The starting design is a helical minibinder of 86 residues, and the modelling finds no reliable way to seat it on its target, a flavodoxin from Actinomycetes. All structures and binding outcomes here are predictions from modelled complexes, not measurements.

Target sequence: MTDKRVLVAYGTQNGGTAGIAEEIAATLEKDGVPAEARSAADVTDVTSYDAIVLGGGLYAGRWHRDARRFARRLKDPLLERPVWCFSSGPLDATATQKDVPPTRAVLRDMSRIEARGHTTFGGRLDPRPQGWLARSMAKRGMAHDWRDFEQIRAWAHSIATDLSKQ

Starting binder sequence: SDDEDEALFDRAFATFDDFFRRINEAAAADDLAAVNAIEKEINAAFNDYYGRFTSAGNDSAISELKKIHKVVMGEVNEYRERRRKR

The two are predicted to dock like this:
Amino acid sequence: MTDKRVLVAYGTQNGGTAGIAEEIAATLEKDGVPAEARSAADVTDVTSYDAIVLGGGLYAGRWHRDARRFARRLKDPLLERPVWCFSSGPLDATATQKDVPPTRAVLRDMSRIEARGHTTFGGRLDPRPQGWLARSMAKRGMAHDWRDFEQIRAWAHSIATDLSKQ
Amino acid sequence: SDDEDEALFDRAFATFDDFFRRINEAAAADDLAAVNAIEKEINAAFNDYYGRFTSAGNDSAISELKKIHKVVMGEVNEYRERRRKR
Repeated sequence: MTDKRVLVAYGTQNGGTAGIAEEIAATLEKDGVPAEARSAADVTDVTSYDAIVLGGGLYAGRWHRDARRFARRLKDPLLERPVWCFSSGPLDATATQKDVPPTRAVLRDMSRIEARGHTTFGGRLDPRPQGWLARSMAKRGMAHDWRDFEQIRAWAHSIATDLSKQ
Repeated sequence: SDDEDEALFDRAFATFDDFFRRINEAAAADDLAAVNAIEKEINAAFNDYYGRFTSAGNDSAISELKKIHKVVMGEVNEYRERRRKR
């Protein structure tokens, strides 16, 4: 049995990425790995966790600012523990059909903290989009929930497996 | 910087949101000349932002810019289609 405790930190202004983080944490708990999901903006110290999962919603190829700031602010303690990363982005079926690599900006953030791996998940548009263009994009089917929770759980299981081998 | 690139895309999105509103207002007024003039502004803004994101090496922003451009041009094309059917 592992005594590893995991933080699943997420950067988002909407519930889509939070829902992914919550599912990862729940799946880790099911696998016997104590875990909790927290907004990256609310986390000031990671030294009580043995491993980190860090994710962000994508906007113009970048994680939400809360995830970016988390990685910069907590770089030194993050370098002392295993980190896995995820992005939530495609508002289509792309992430369920093929492996979508991290963007260049996400790769920079991952490199700073020496992340072990990354997965891209489909996203969900905020159900209350603002502005004329955002509402039109929602109506055109971009409001569909593209998150594949079986994929998310499978990835979380792989992390639990990796932690048990330490 | 990533904050600067995010701010640039925020400005692009706000610009195209304004185009979307203006196209819909011109279409509601059945003002073809206004729609045509706004389309020229749309394409000029697209080219300008495309150049800025190219200079920044931000391929993801270019991809998103193409999507919002297509949505706004869809409104132009839908109005022209409705007008043609009269």

Each round makes one edit to the reference, meaning the best design so far.

Round 1 tries A61R, in the binder's third helix, and predicted binding is lower. A small side chain becomes long and positively charged, but neither version has a dependable pose, so contacts cannot explain the drop. The starting design remains the reference.

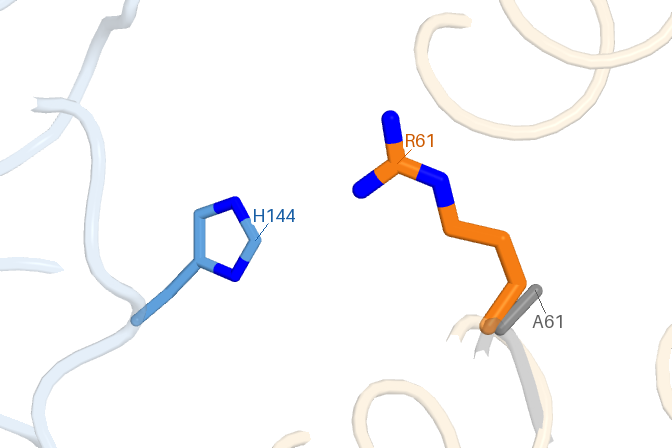
A61R near target His144, with the old binder laid onto the new pose, the old side chain in gray, the new one in orange and the target in blue. The close-ups each come from a single predicted structure, whose polar contacts are dashed; the text goes by what most predictions agree on, which may be fewer bonds.

In round 2, D2Q seems to diminish predicted affinity. The edit removes a negative charge at the start of the first helix. With the binder's placement still uncertain, no particular contact can be blamed, and Asp2 stays.

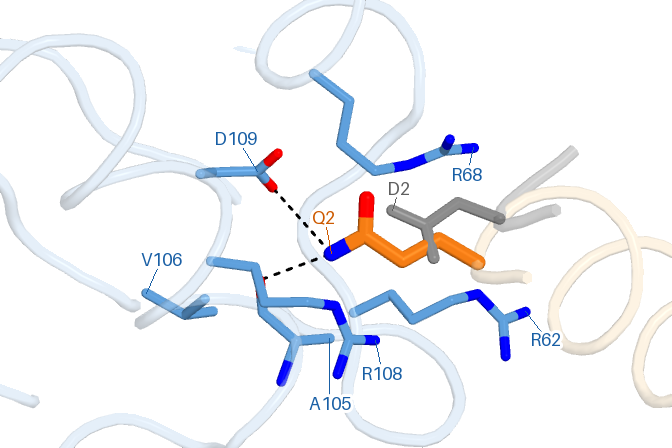
D2Q, with target Arg62, Arg68, Arg108 and Asp109 among the residues drawn.

Judged against the reference, the D3Y variant of round 3 has a predicted hold that is neither much firmer nor much looser. An aromatic ring in place of this first-helix acid leaves the pose unresolved, and the edit is not kept.

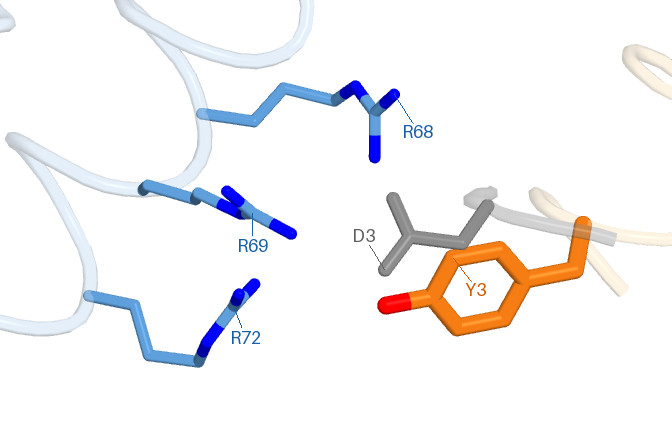
D3Y beside target Arg68, Arg69 and Arg72.

With E6V in round 4, the reference is predicted to be far outperformed as a binder. The design now takes a well-defined position, with Val6 of the first helix resting against target Tyr59. A compact hydrophobic side chain probably suits that aromatic ring better than glutamate, whose charge is costly to shield from water. E6V is carried forward.

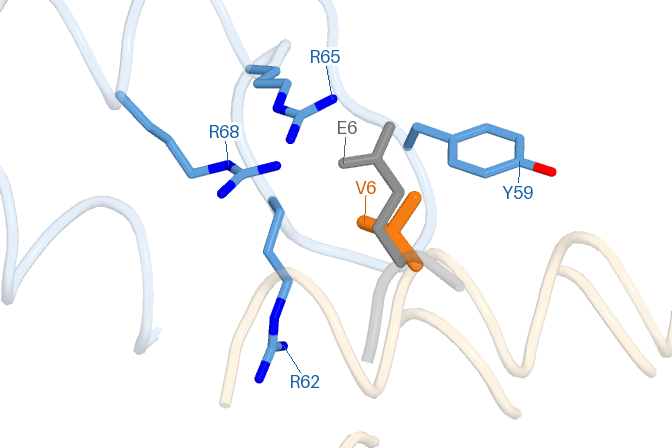
E6V with target Tyr59, Arg62, Arg65 and Arg68.

For N24F in round 5, the predicted change in binding is next to none. Farther along the first helix, asparagine and phenylalanine both lie against target Trp132, while binder Phe20 loses touch with target Leu133. Any benefit from the new ring may be offset by that loss. Asn24 stays.

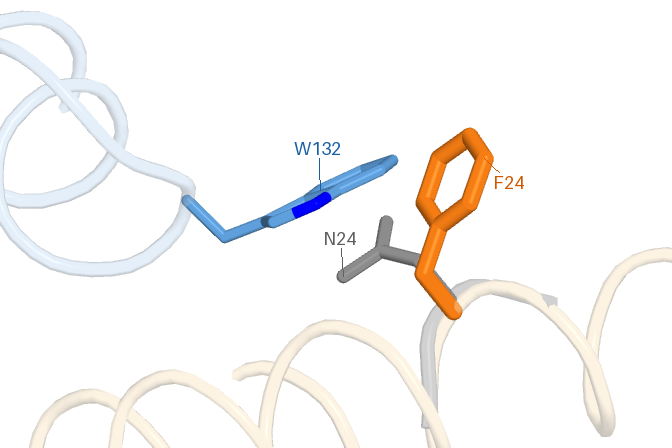
N24F next to target Trp132.

For D17L in round 6, computed binding is lower. Asp17, in the first helix, touches target Gly131 and Leu133 and hydrogen-bonds to the backbone of Trp132 and Leu133. Leucine cannot make those bonds and finds no lasting contact. Binder Phe13 and Ile68 also lose packing, and new polar links from the third helix apparently fail to compensate. An acid likely belongs here because backbone NH groups at the start of a target helix need acceptors, so Asp17 is retained.

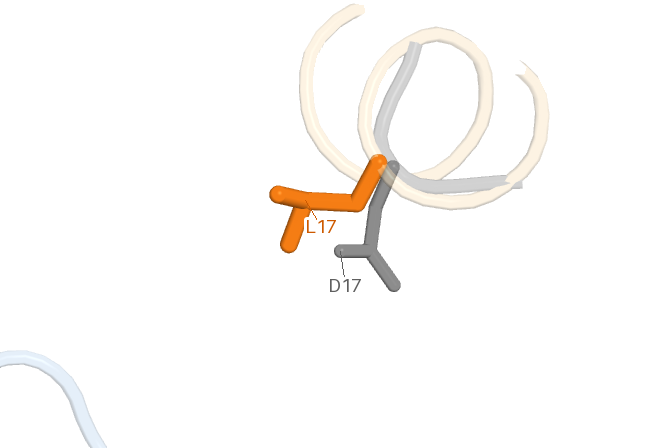
D17L, with the old binder laid onto the new pose and no target residue near enough to draw.

In round 7, A61E appears to weaken predicted affinity. Binder Ala61 sits against target Ala60, and glutamate keeps that contact while adding a salt bridge to target Arg62. However, binder Asn58 loses its hydrogen bond to the target Ala60 backbone, and binder Ile68 leaves target Met137. The longer side chain may disturb the fit by more than the charge pair repays. The edit is dropped.

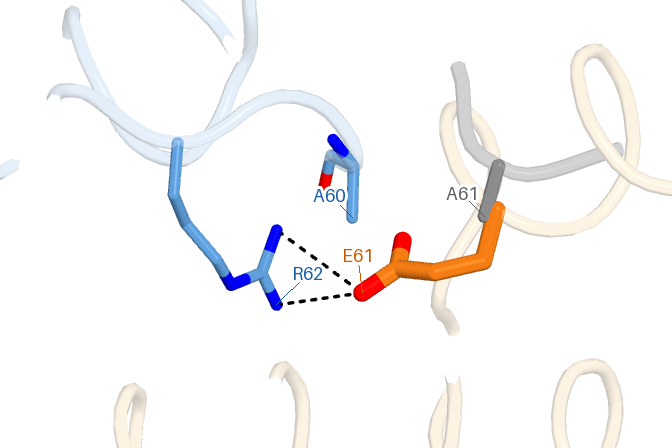
A61E with target Ala60 and Arg62.

Set against the reference, the V6G variant of round 8 has a far looser predicted hold. Glycine has no side chain to lay on target Tyr59, tends to destabilize helices, and here leaves the binder without a reliable pose. Together with round 4, this suggests that valine contributes packing of its own, beyond removing a charge. Val6 stays.

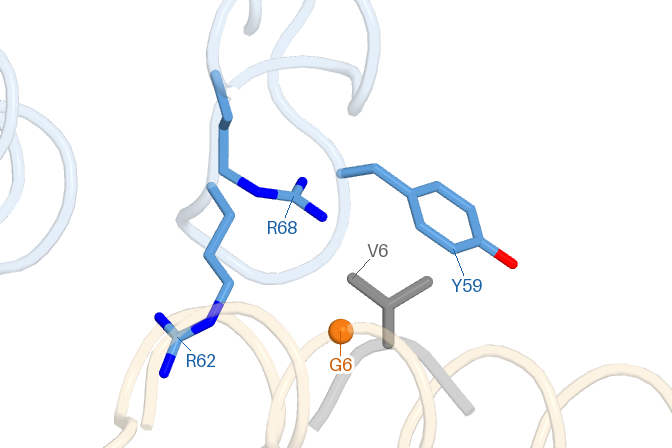
V6G with target Tyr59, Arg62 and Arg68.

If D3Y goes ahead in round 9, the reference is expected to be much the better binder. Asp3 now forms a salt bridge with target Arg68, and with tyrosine the binder no longer docks convincingly. The same edit makes little difference in round 3, plausibly because that design has no settled interface to lose. Asp3 is kept.

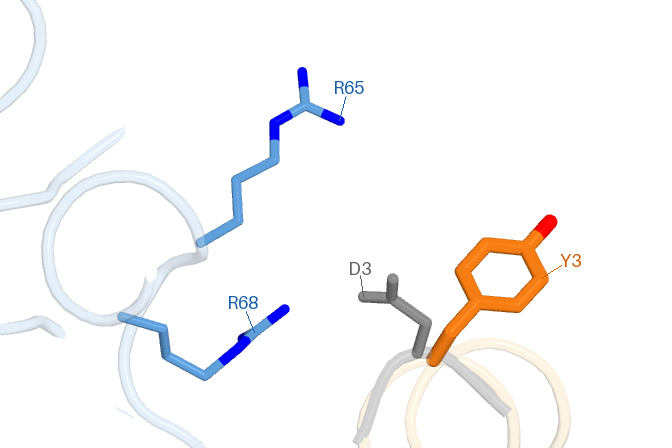
D3Y beside target Arg65 and Arg68.

Round 10 tries F13W, and the computed change in binding is negligible. Either ring at this first-helix position contacts target Leu133, Ala134 and Met137. The hydrophobic patch seems to accept the larger ring without rewarding it, and the reference keeps Phe13.

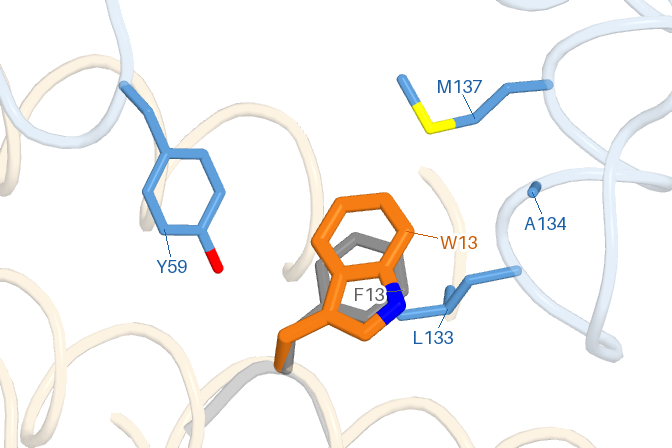
F13W with target Tyr59, Leu133, Ala134 and Met137.

For S60G in round 11, predicted binding is higher. Ser60, near the start of the third helix, only grazes target Ala60, Gly61 and Thr103, and glycine just brushes the latter two. Elsewhere, binder Asp2 and Asp10 gain salt bridges to target Arg68 and Arg128 respectively, and binder Asp59 gains a hydrogen bond to the target Arg104 backbone. Binder Asp10 stops packing against target Tyr59, as does binder Ile68 against target Leu133. The benefit is probably indirect, with glycine letting the binder settle differently against the target's loops. S60G joins E6V in the reference.

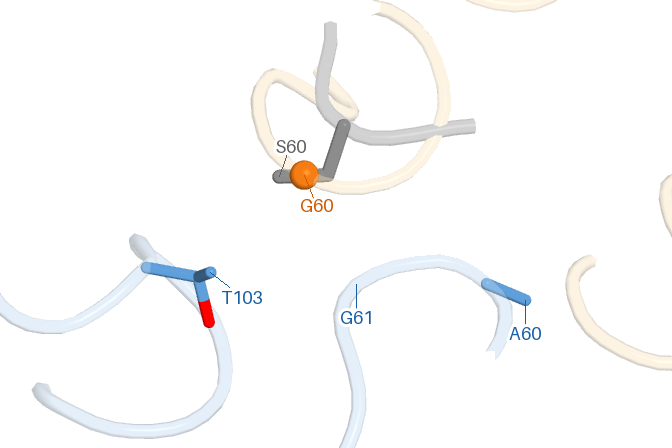
S60G near target Ala60, Gly61 and Thr103.

In round 12, D10E seems to diminish modelled affinity sharply. Asp10, in the first helix, hydrogen-bonds to target Tyr59 and pairs with target Arg128, whereas glutamate merely leans on Tyr59. Binder Asp59, Glu64 and Val72 also lose contacts, although Glu78 gains a salt bridge to target Arg140. Since the charge is unchanged, the extra length is the likely problem. Asp10 stays.

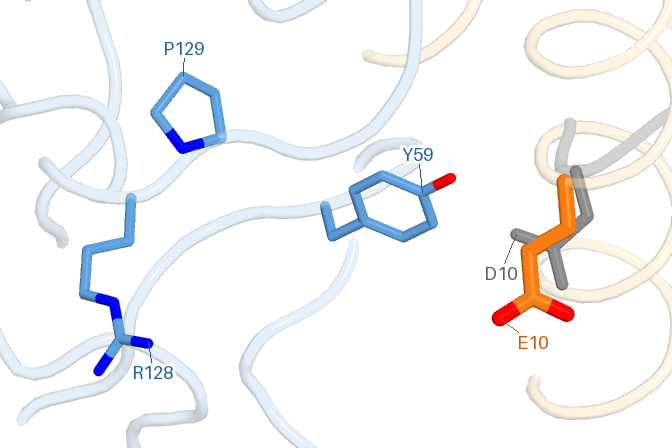
D10E with target Tyr59, Arg128 and Pro129.

Compared with the reference, the A61Y variant of round 13 is predicted to hold the target far more loosely. Alanine fits against target Ala60, but tyrosine leaves the complex without a trustworthy arrangement and is rejected. Positive, negative and aromatic replacements all fare worse at position 61, which points to size as the shared difficulty.

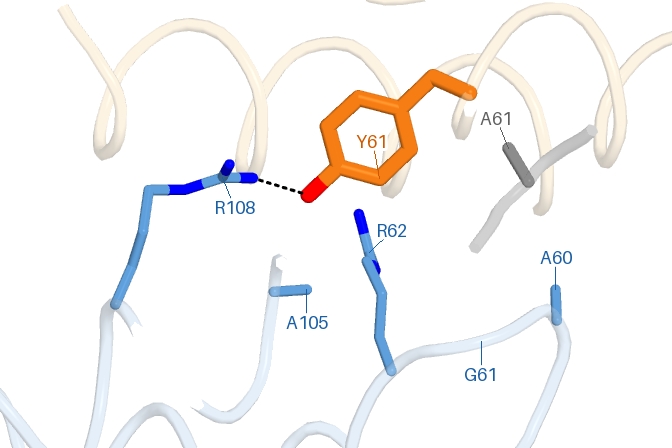
A61Y with target Ala60, Gly61, Arg62, Ala105 and Arg108.

With D5W in round 14, the reference is predicted to remain the better binder by a wide margin. Asp5, in the first helix, lies against target Arg62 and forms a salt bridge with it, while the tryptophan variant has no clear pose. Lost charge, added bulk or both could be responsible.

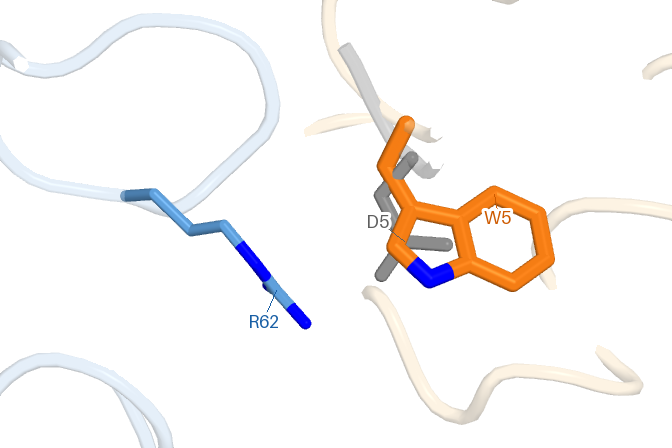
D5W next to target Arg62.

For D2Q in round 15, the predicted change in binding is a large decrease. Asp2 now makes salt bridges with target Arg62, Arg68 and Arg108. Glutamine still touches Arg62 and Arg68 and hydrogen-bonds to the latter, but a neutral amide is probably a poor substitute in so positive a site. A new salt bridge from binder Glu78 to target Arg140 does not rescue it. As in round 2, Asp2 stays.

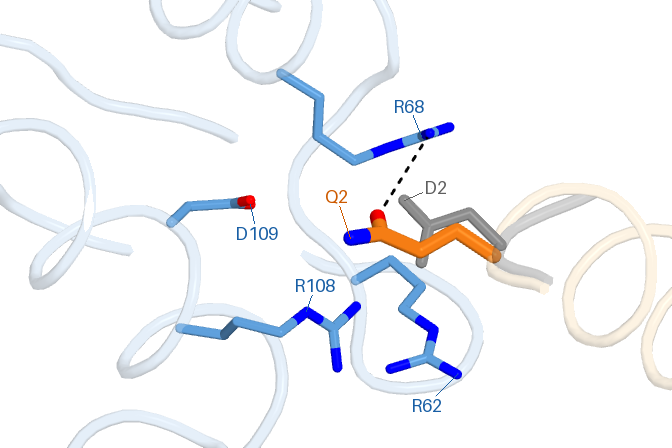
D2Q with target Arg62, Arg68, Arg108 and Asp109.

In round 16, F20V seems to enhance predicted affinity greatly. Phe20, in the first helix, contacts target Trp132, Leu133 and Ser136, and valine keeps Trp132 and Leu133. Binder Asp17 and Asn24 now pack against Trp132, and binder Ile68 returns to Leu133. In exchange, binder Asp10, Phe13 and Asp17 lose their links to target Arg128, Ala134 and Gly131 respectively. The smaller side chain may let its neighbours close in around the target's tryptophan. F20V is carried forward.

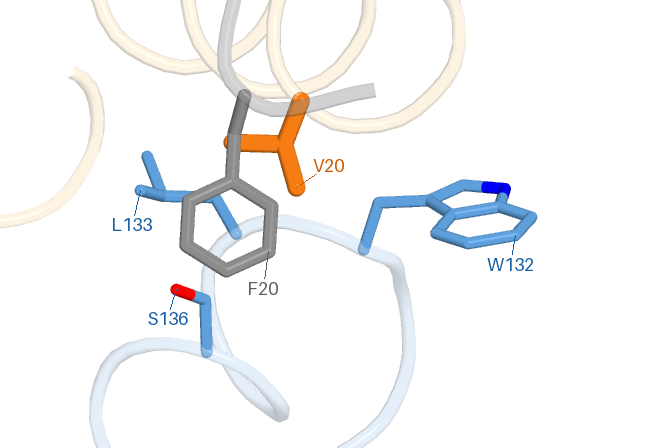
F20V with target Trp132, Leu133 and Ser136.

In round 17, I68F appears to reduce computed affinity. Both side chains reach target Leu133 from the third helix. With phenylalanine, binder Val71 gains target Met142, but binder Phe13, Ala61 and Glu64 lose their packing against target Met137, Ala60 and Tyr59 respectively. The ring may wedge the surfaces apart, and Ile68 is retained.

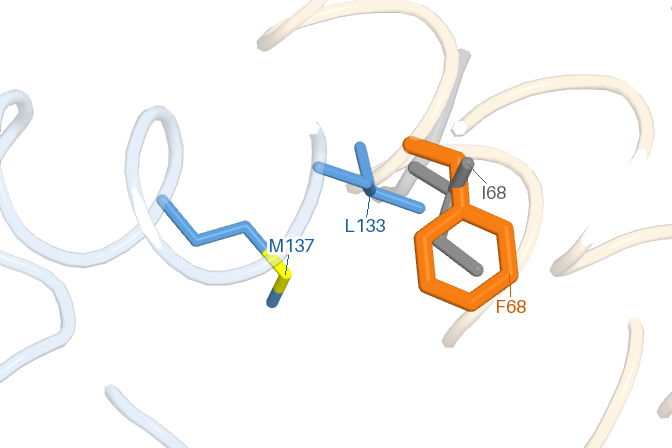
I68F with target Leu133 and Met137.

The best design overall is the round 16 variant, carrying E6V, F20V and S60G. It has a confidently modelled interface and is predicted to bind far better than the start.

Final binder sequence: SDDEDVALFDRAFATFDDFVRRINEAAAADDLAAVNAIEKEINAAFNDYYGRFTSAGNDGAISELKKIHKVVMGEVNEYRERRRKR

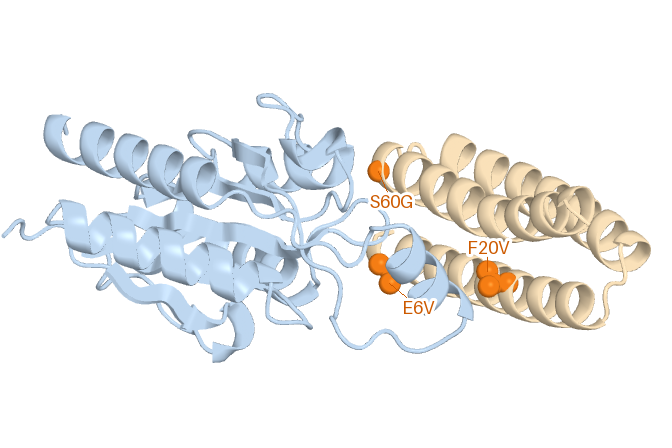
The whole final complex, with the target in pale blue, the binder in pale orange and the side chains that differ from the start as orange spheres.

The predictions favor a binder that meets this target's arginines with acids and its hydrophobic patches with closely fitting side chains. Early in the first helix, they favor aspartates at positions 2, 3 and 5, facing the cluster of target Arg62, Arg68 and Arg108. Target Tyr59 is best served by a compact hydrophobic residue at position 6 and a short hydrogen-bonding acid at 10. Around target Trp132, Leu133 and Met137, the preferred set is either tested ring at 13, aspartate at 17 for the backbone bonds, valine at 20 and isoleucine at 68, while 24 accepts asparagine or phenylalanine. Against the target loop holding Ala60 and Gly61, binder positions 60 and 61 do best as glycine and alanine.

The final model also links binder Glu64 to that loop's backbone, Lys67 to target Asp92, Val71 to target Leu133 and Met137, and Glu75 and Glu78 to target Lys139 and Arg140, though no round tests these positions. The predictions argue against neutralizing the acids at 2, 3 and 5, placing glycine or glutamate at 6, lengthening Asp10, trading the backbone bonds of Asp17 for a hydrophobic side chain, or putting bulky residues at 20, 61 and 68.